# A helical minibinder against a plant DUF4219 protein

A phenylalanine on one of the target's helices lay in the middle of the site, surrounded by other aromatic rings, with lysines to one side and glutamates to the other. The target was a DUF4219 domain-containing protein from a flowering plant, and the binder was a 68-residue miniprotein that met it with two helices. Binding was never measured; every structure and outcome here came from computational prediction.

Target sequence: MASSMNLQVPHLTKENYENWSLQMKALFGSQDIWEIVEKGYVEHQEEAVLSTDQRELLKESIKNDKKALFFIYQALDEANFEKVASASTSKQAWEILQVAYKGIDKIKKIRLQTFRAKFEALQMKEAENVEDYFTRVLTIVNQLRRYGETLEDIQVIEKILRSVNDKFEHIIVAIEEAKDIERMTIDELMGSLMAYEQKKIRKSRILSNKFFNQSSH

Starting binder: MLSKEEAEEMLEWVERAFESIKSRFSKKAKKSSGKSKKRIKKAIERAREAYEEFSEELKEQLDLFEKQ

Co-folded model of the target and the binder:
């Protein structure tokens, strides 16, 4: 008598339809009711023309359909329940959800492909500061992770190291030669590059002020 | 074939599941009007019918264990 006797009906979300549908099929299989959800049953208007065996089969089908529909309802939030409220059978409810979410899964896959391409194309722009560049990188990384990409911090750090502009070459070489990048956080890399950037800005401002003072007029 | 303990646990689960369904969908029905509200109320009634039949089946199994 394990805790597994509490039926765990998975909750349907916009992000999990494919996994949810597999889990629900397994649940329906364990209850021996998947066939009624997949294929439905024949509804008869006049039970009097059915044999005794046909009537008993119909009663069993209706019972199993009610059980399947109950499990589907338990899985749904209010918005999804409204979508299936017109369905009178588990097959009808299942097909409504399938149609509604098939397009969402396709859009999710296209977006994942788009974000992968954007991540690969990331390069620090010439006039872009470190903070703005990291913001662009992390925005794409967060989207990739949201859609299930297993993108580890080391992969992000390595992308940043090879894609910052040339003025950071000295500090990048120092970081890579230290060989601590496996222990480095993204925040630590950002801080190092920002500190280096501020030193470069201060030096450039001093030189520009000397030039301006000599050439003013 | 459920054991007695399994049937008792499932009966409790079915009752909790129906109360959850009823609560969530009654809330949606209150926010809805017209044909949508009517469809939602009918779907709640379908859930009640399923709950009642599921419960009756489990109680019959429990009664069989009492006779054994």

Each variant was made from, and compared with, the parent sequence, meaning the best design up to that point.

## The aromatic patch and its polar rim

The combination of Trp13Tyr and Arg46Gln sharply reduced predicted affinity. The binder's Trp13 had rested against target Leu7, Val9, Phe70, Phe71 and Gln74, while its Arg46 had hydrogen-bonded to the backbone of target Ala85 and Ala87. The variant could not be placed reliably on the target, so its contacts were unknown, and neither replacement could be blamed alone.

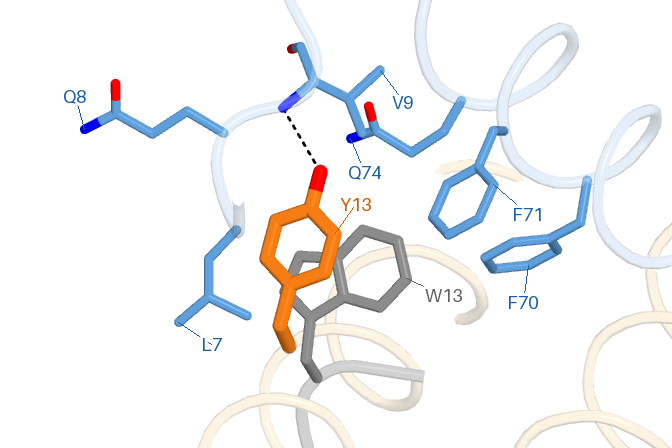
Trp13Tyr near target Leu7, Val9, Phe70 and Phe71, with the old side chain gray, the new one orange and target residues blue. The close-ups each come from a single predicted structure, whose polar contacts are dashed; a bond that most other predictions lack is treated as absent in the text.

Relative to the parent sequence, Lys27Arg with Lys28Leu raised predicted affinity. Binder position 27 only grazed target Glu78 with either side chain. Leu28 gave up the lysine's salt bridge to target Glu82 but still lay against both glutamates, and the binder's Phe25 and Ile44 gained contact with target Asp77 and Phe81, respectively. Closer packing may have outweighed an exposed charge pair. Both replacements were carried forward.

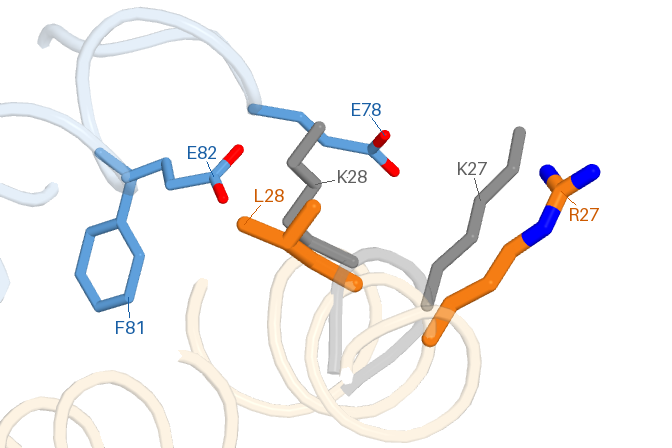
Lys27Arg and Lys28Leu beside target Glu78, Phe81 and Glu82.

The Arg46Leu variant appeared in the model to bind less strongly than its parent. Leucine only brushed target Leu69, Tyr73, Ala87 and Ser88. Its side chain cannot donate hydrogen bonds, so losing arginine's hold on the target loop backbone was the likely cost.

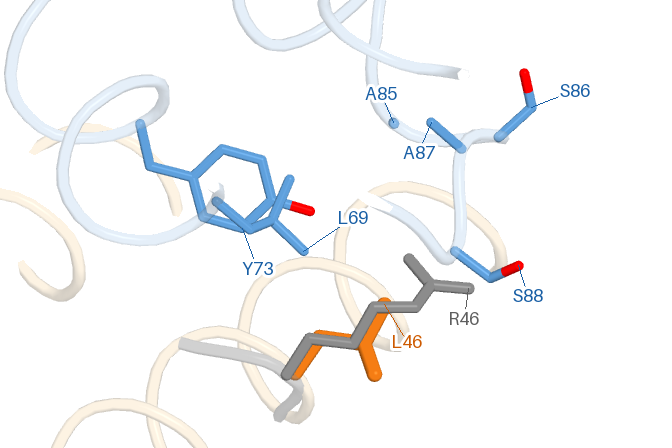
Arg46Leu with target Tyr73 and residues Ala85 to Ser88.

With Leu28Asn, the computed result was poorer binding. Asparagine stayed against target Glu78 and hydrogen-bonded to its backbone, but no longer reached Glu82, and binder Ala17 lost contact with target Gln74. The new bond apparently did not compensate for leucine's nonpolar surface.

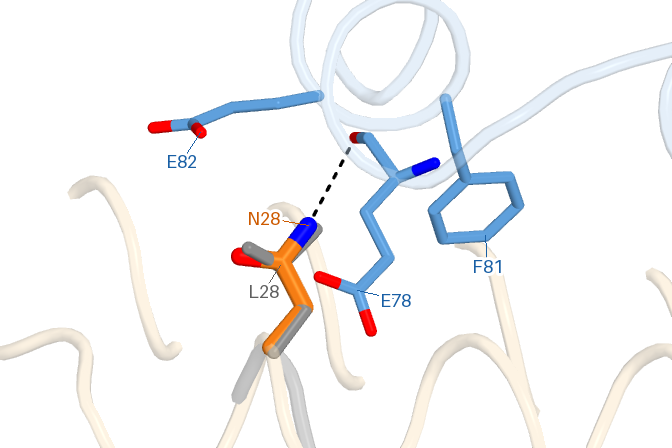
Leu28Asn beside target Glu78, Phe81 and Glu82.

## The lysine flank and the central helix

The expected effect of Glu53Asn with Phe54Val was weaker binding. Binder Glu53 had formed a salt bridge with target Lys66, which the neutral asparagine hardly reached. Phe54 had covered target Lys67, Phe70 and Phe71, whereas valine made no lasting contact. Binder Glu57 also lost its salt bridge to Lys67. Charge pairing and packing went together, so their contributions could not be separated.

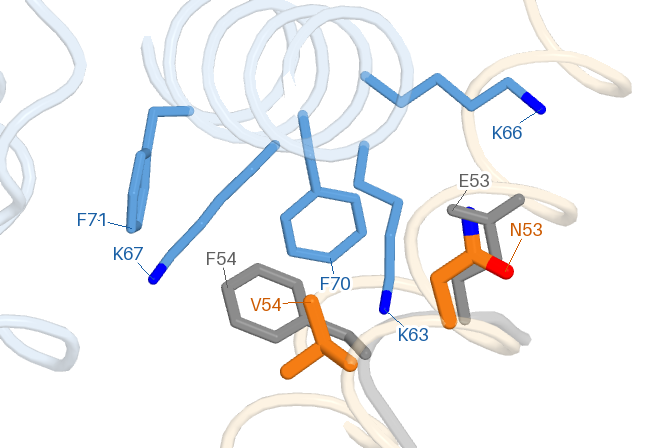
Glu53Asn and Phe54Val facing target Lys66, Lys67, Phe70 and Phe71.

Ser36Gly with Phe54His was predicted to be roughly neutral for affinity. Glycine removed the binder's hydrogen bond to target Glu82, and histidine kept only the contact with target Lys67. Elsewhere, binder Ala43 gained target Tyr73 while binder Met10 lost target Leu7. The contacts did not readily explain this tolerance, and the parent sequence was retained.

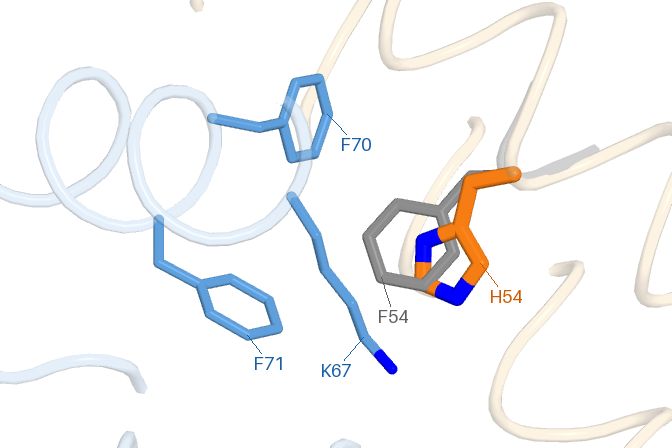
Phe54His beside target Lys67, Phe70 and Phe71.

Against the same baseline, Ile21Met with Ile40Met lowered modelled affinity. Binder Met21 touched target Phe70, Tyr73 and Gln74 just as isoleucine had, but Met40 lay against target Glu82 instead of Phe81. The binder's Phe25 also lost target Asp77 and Glu78, and its Lys31 lost a salt bridge to Glu78. Flexible methionines may have supported this region less well than branched isoleucines, though neither was tried alone.

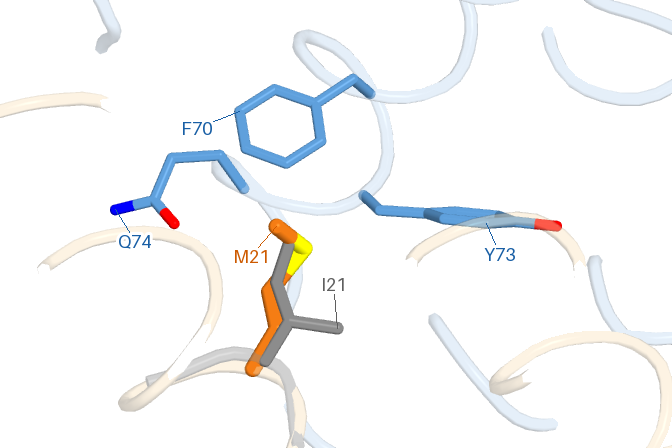
Ile21Met against target Phe70, Tyr73 and Gln74.

## The target's N-terminal segment

The variant carrying Glu6Gln and Glu9Gln was predicted to bind more strongly than its parent. Binder position 6 went from grazing target Ser4 to resting on Met5, while position 9 loosened its contact with Met5. These small shifts explained little, although neutral amides, which can donate hydrogen bonds, plausibly suited this uncharged stretch better than carboxylates. Both replacements joined the parent sequence.

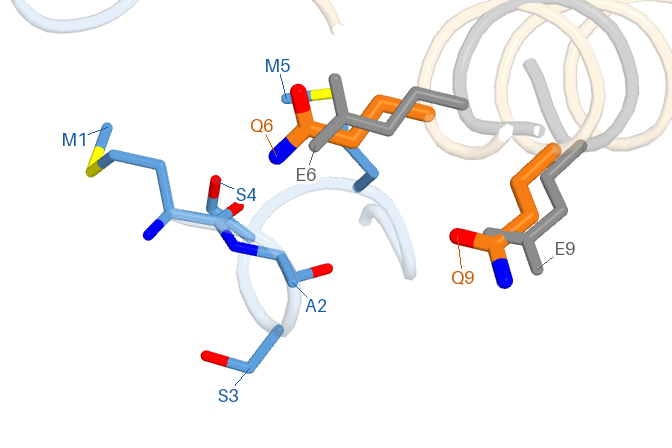
Glu6Gln and Glu9Gln alongside target Met1 to Met5.

## The loop backbones

Arg46Tyr made predicted binding much worse. Tyrosine still lay against target Ser88, but the hydrogen bonds to the Ala85 and Ala87 backbone disappeared, as did the one from binder Arg24 to target Gln74. As with leucine, bulk seemed a poor substitute for a long side chain ending in hydrogen-bond donors.

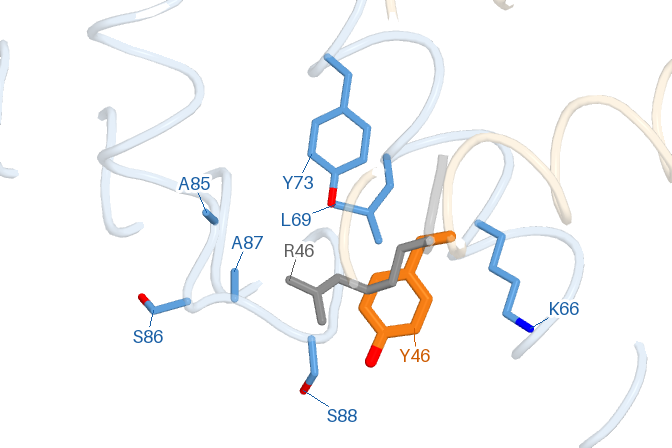
Arg46Tyr with target Tyr73 and residues Ala85 to Ser88.

The likely effect of Arg24Ile, according to the model, was weaker binding. The binder's arginine had hydrogen-bonded to target Gln74 and the backbone of Leu76; isoleucine instead leaned on target Glu78 and Phe81. Some packing was gained, including binder Leu28 on Phe81, but binder Met10 and Trp13 both lost target Leu7. The new nonpolar contacts apparently could not replace the polar anchor.

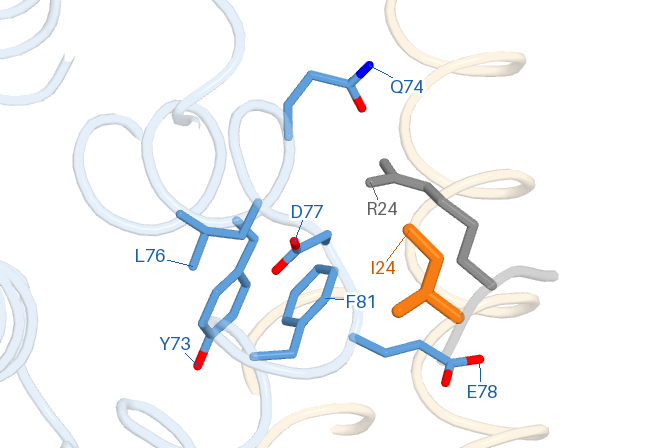
Arg24Ile among target Gln74, Leu76, Glu78 and Phe81.

Arg24Gly greatly reduced computed affinity. Glycine lost the same hydrogen bonds and scarcely approached target Glu78 and Phe81, while binder Ile44 also came away from Phe81. The penalty probably exceeded isoleucine's because glycine offered no packing in exchange and tends to destabilize helices.

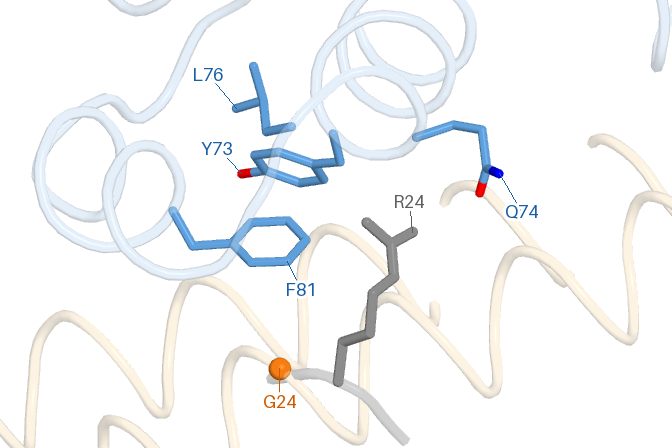
Arg24Gly near target Tyr73, Gln74, Leu76 and Phe81.

## The target's phenylalanines and their surroundings

Compared with the parent sequence, Phe54Trp raised predicted affinity. In this parent, the binder's phenylalanine touched target Lys67 and Phe71; tryptophan reached Phe70 as well, although binder Trp13 lost contact with target Gln74. The broader ring probably covered the patch more fully. Taken with the valine and histidine variants, this suggested a preference for rings, particularly a large one. Trp54 was carried forward.

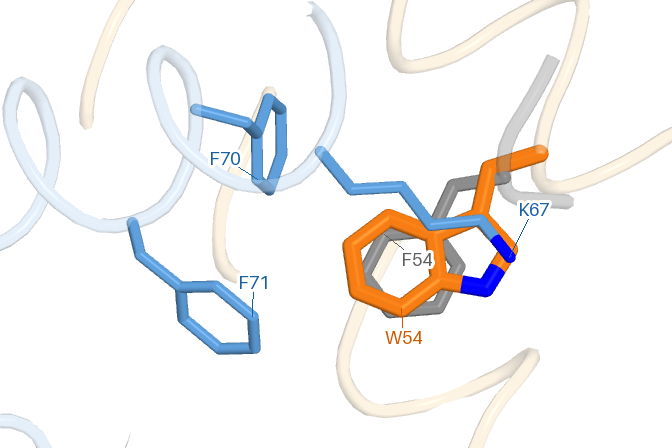
Phe54Trp against target Lys67, Phe70 and Phe71.

The variant with Gln9Lys and Ile40Pro was predicted to bind less strongly than its parent. Binder Gln9 had by then formed a hydrogen bond to the target's Met5 backbone, whereas lysine found no stable partner. Proline left target Phe81 and only skimmed Ala85, and binder Ser36 lost its bond to target Glu82. Gains elsewhere, including a salt bridge from binder Glu49 to target Lys66, were evidently insufficient. Proline may have distorted the helix, but either replacement could have contributed.

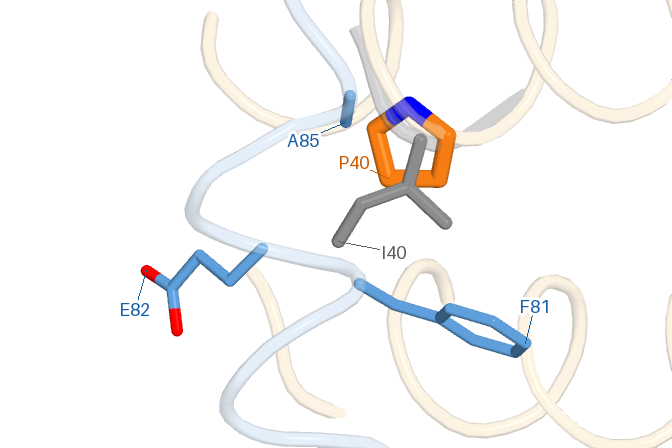
Ile40Pro near target Phe81, Glu82 and Ala85.

Tyr51Lys left modelled binding about the same and was not kept. Both side chains lay at the fringe of target Phe70, which probably explained why exchanging a ring for a charge mattered little. Binder Arg46 gained a hydrogen bond to target Tyr73, with no evident benefit.

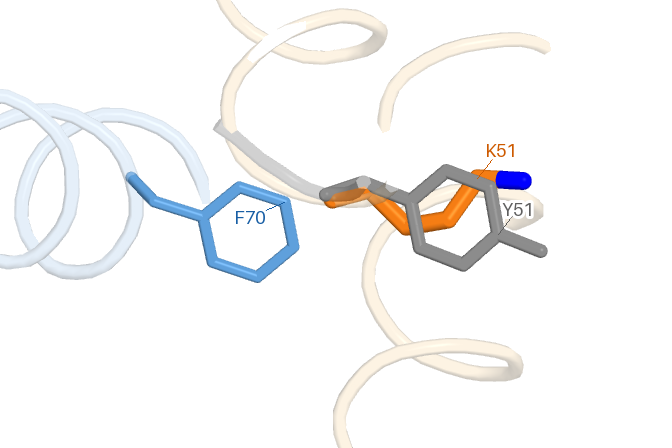
Tyr51Lys near target Phe70.

Met10Leu was likewise expected to make binding neither stronger nor weaker. Leucine rested on target Met5 and Leu7 as methionine had, suggesting that either medium-sized nonpolar side chain sufficed. The parent sequence kept its methionine.

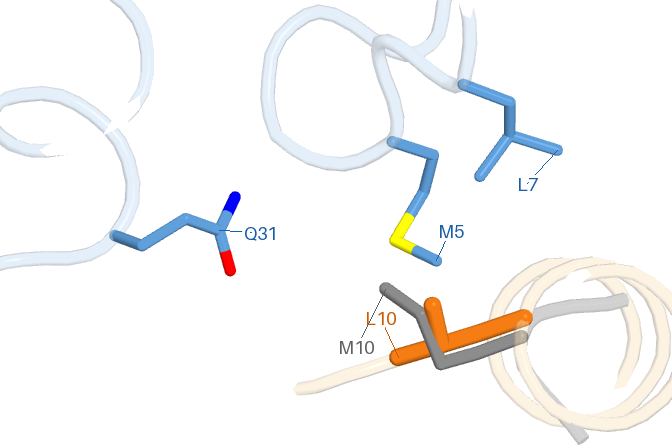
Met10Leu with target Met5, Leu7 and Gln31.

## What the target asks of a binder

The best design combined Glu6Gln, Glu9Gln, Lys27Arg, Lys28Leu and Phe54Trp. It was predicted to bind far better than the starting sequence, with a confidently modelled interface.

Final binder: MLSKEQAEQMLEWVERAFESIKSRFSRLAKKSSGKSKKRIKKAIERAREAYEEWSEELKEQLDLFEKQ

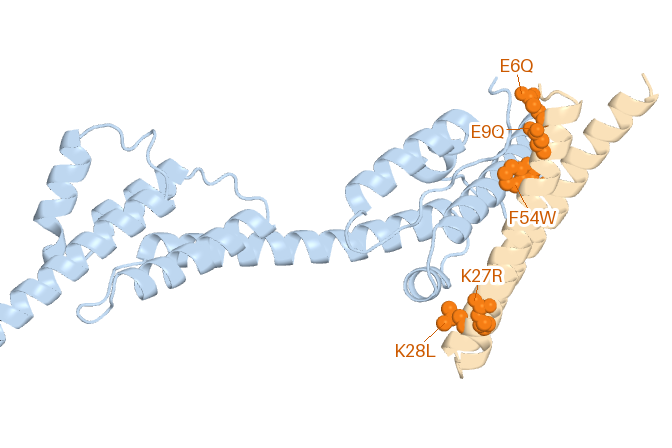
The final complex, with the target pale blue, the binder pale orange and side chains that differ from the start shown as orange spheres.

The predictions favored a nonpolar core over target Phe70, Phe71, Tyr73 and Phe81. Tryptophan at binder position 54 was supported by a single replacement, while the case for Trp13, Ile21 and Ile40 rested on their contacts and on paired changes. Around this core, the clearest preferences were for binder Arg24 and Arg46, whose long side chains hydrogen-bonded to the target's loop backbone.

At the edges, the predictions favored leucine over asparagine at binder position 28, and the glutamine pair over glutamates at 6 and 9. Binder Glu53 and Glu57 complemented target Lys63, Lys66 and Lys67, though neither was tested alone. Binder positions 10 and 51 tolerated the alternatives tried. The changes to avoid were replacement of either anchoring arginine, especially by glycine at 24 or tyrosine at 46, and, less certainly, proline at 40 or stripping both charge and ring from 53 and 54.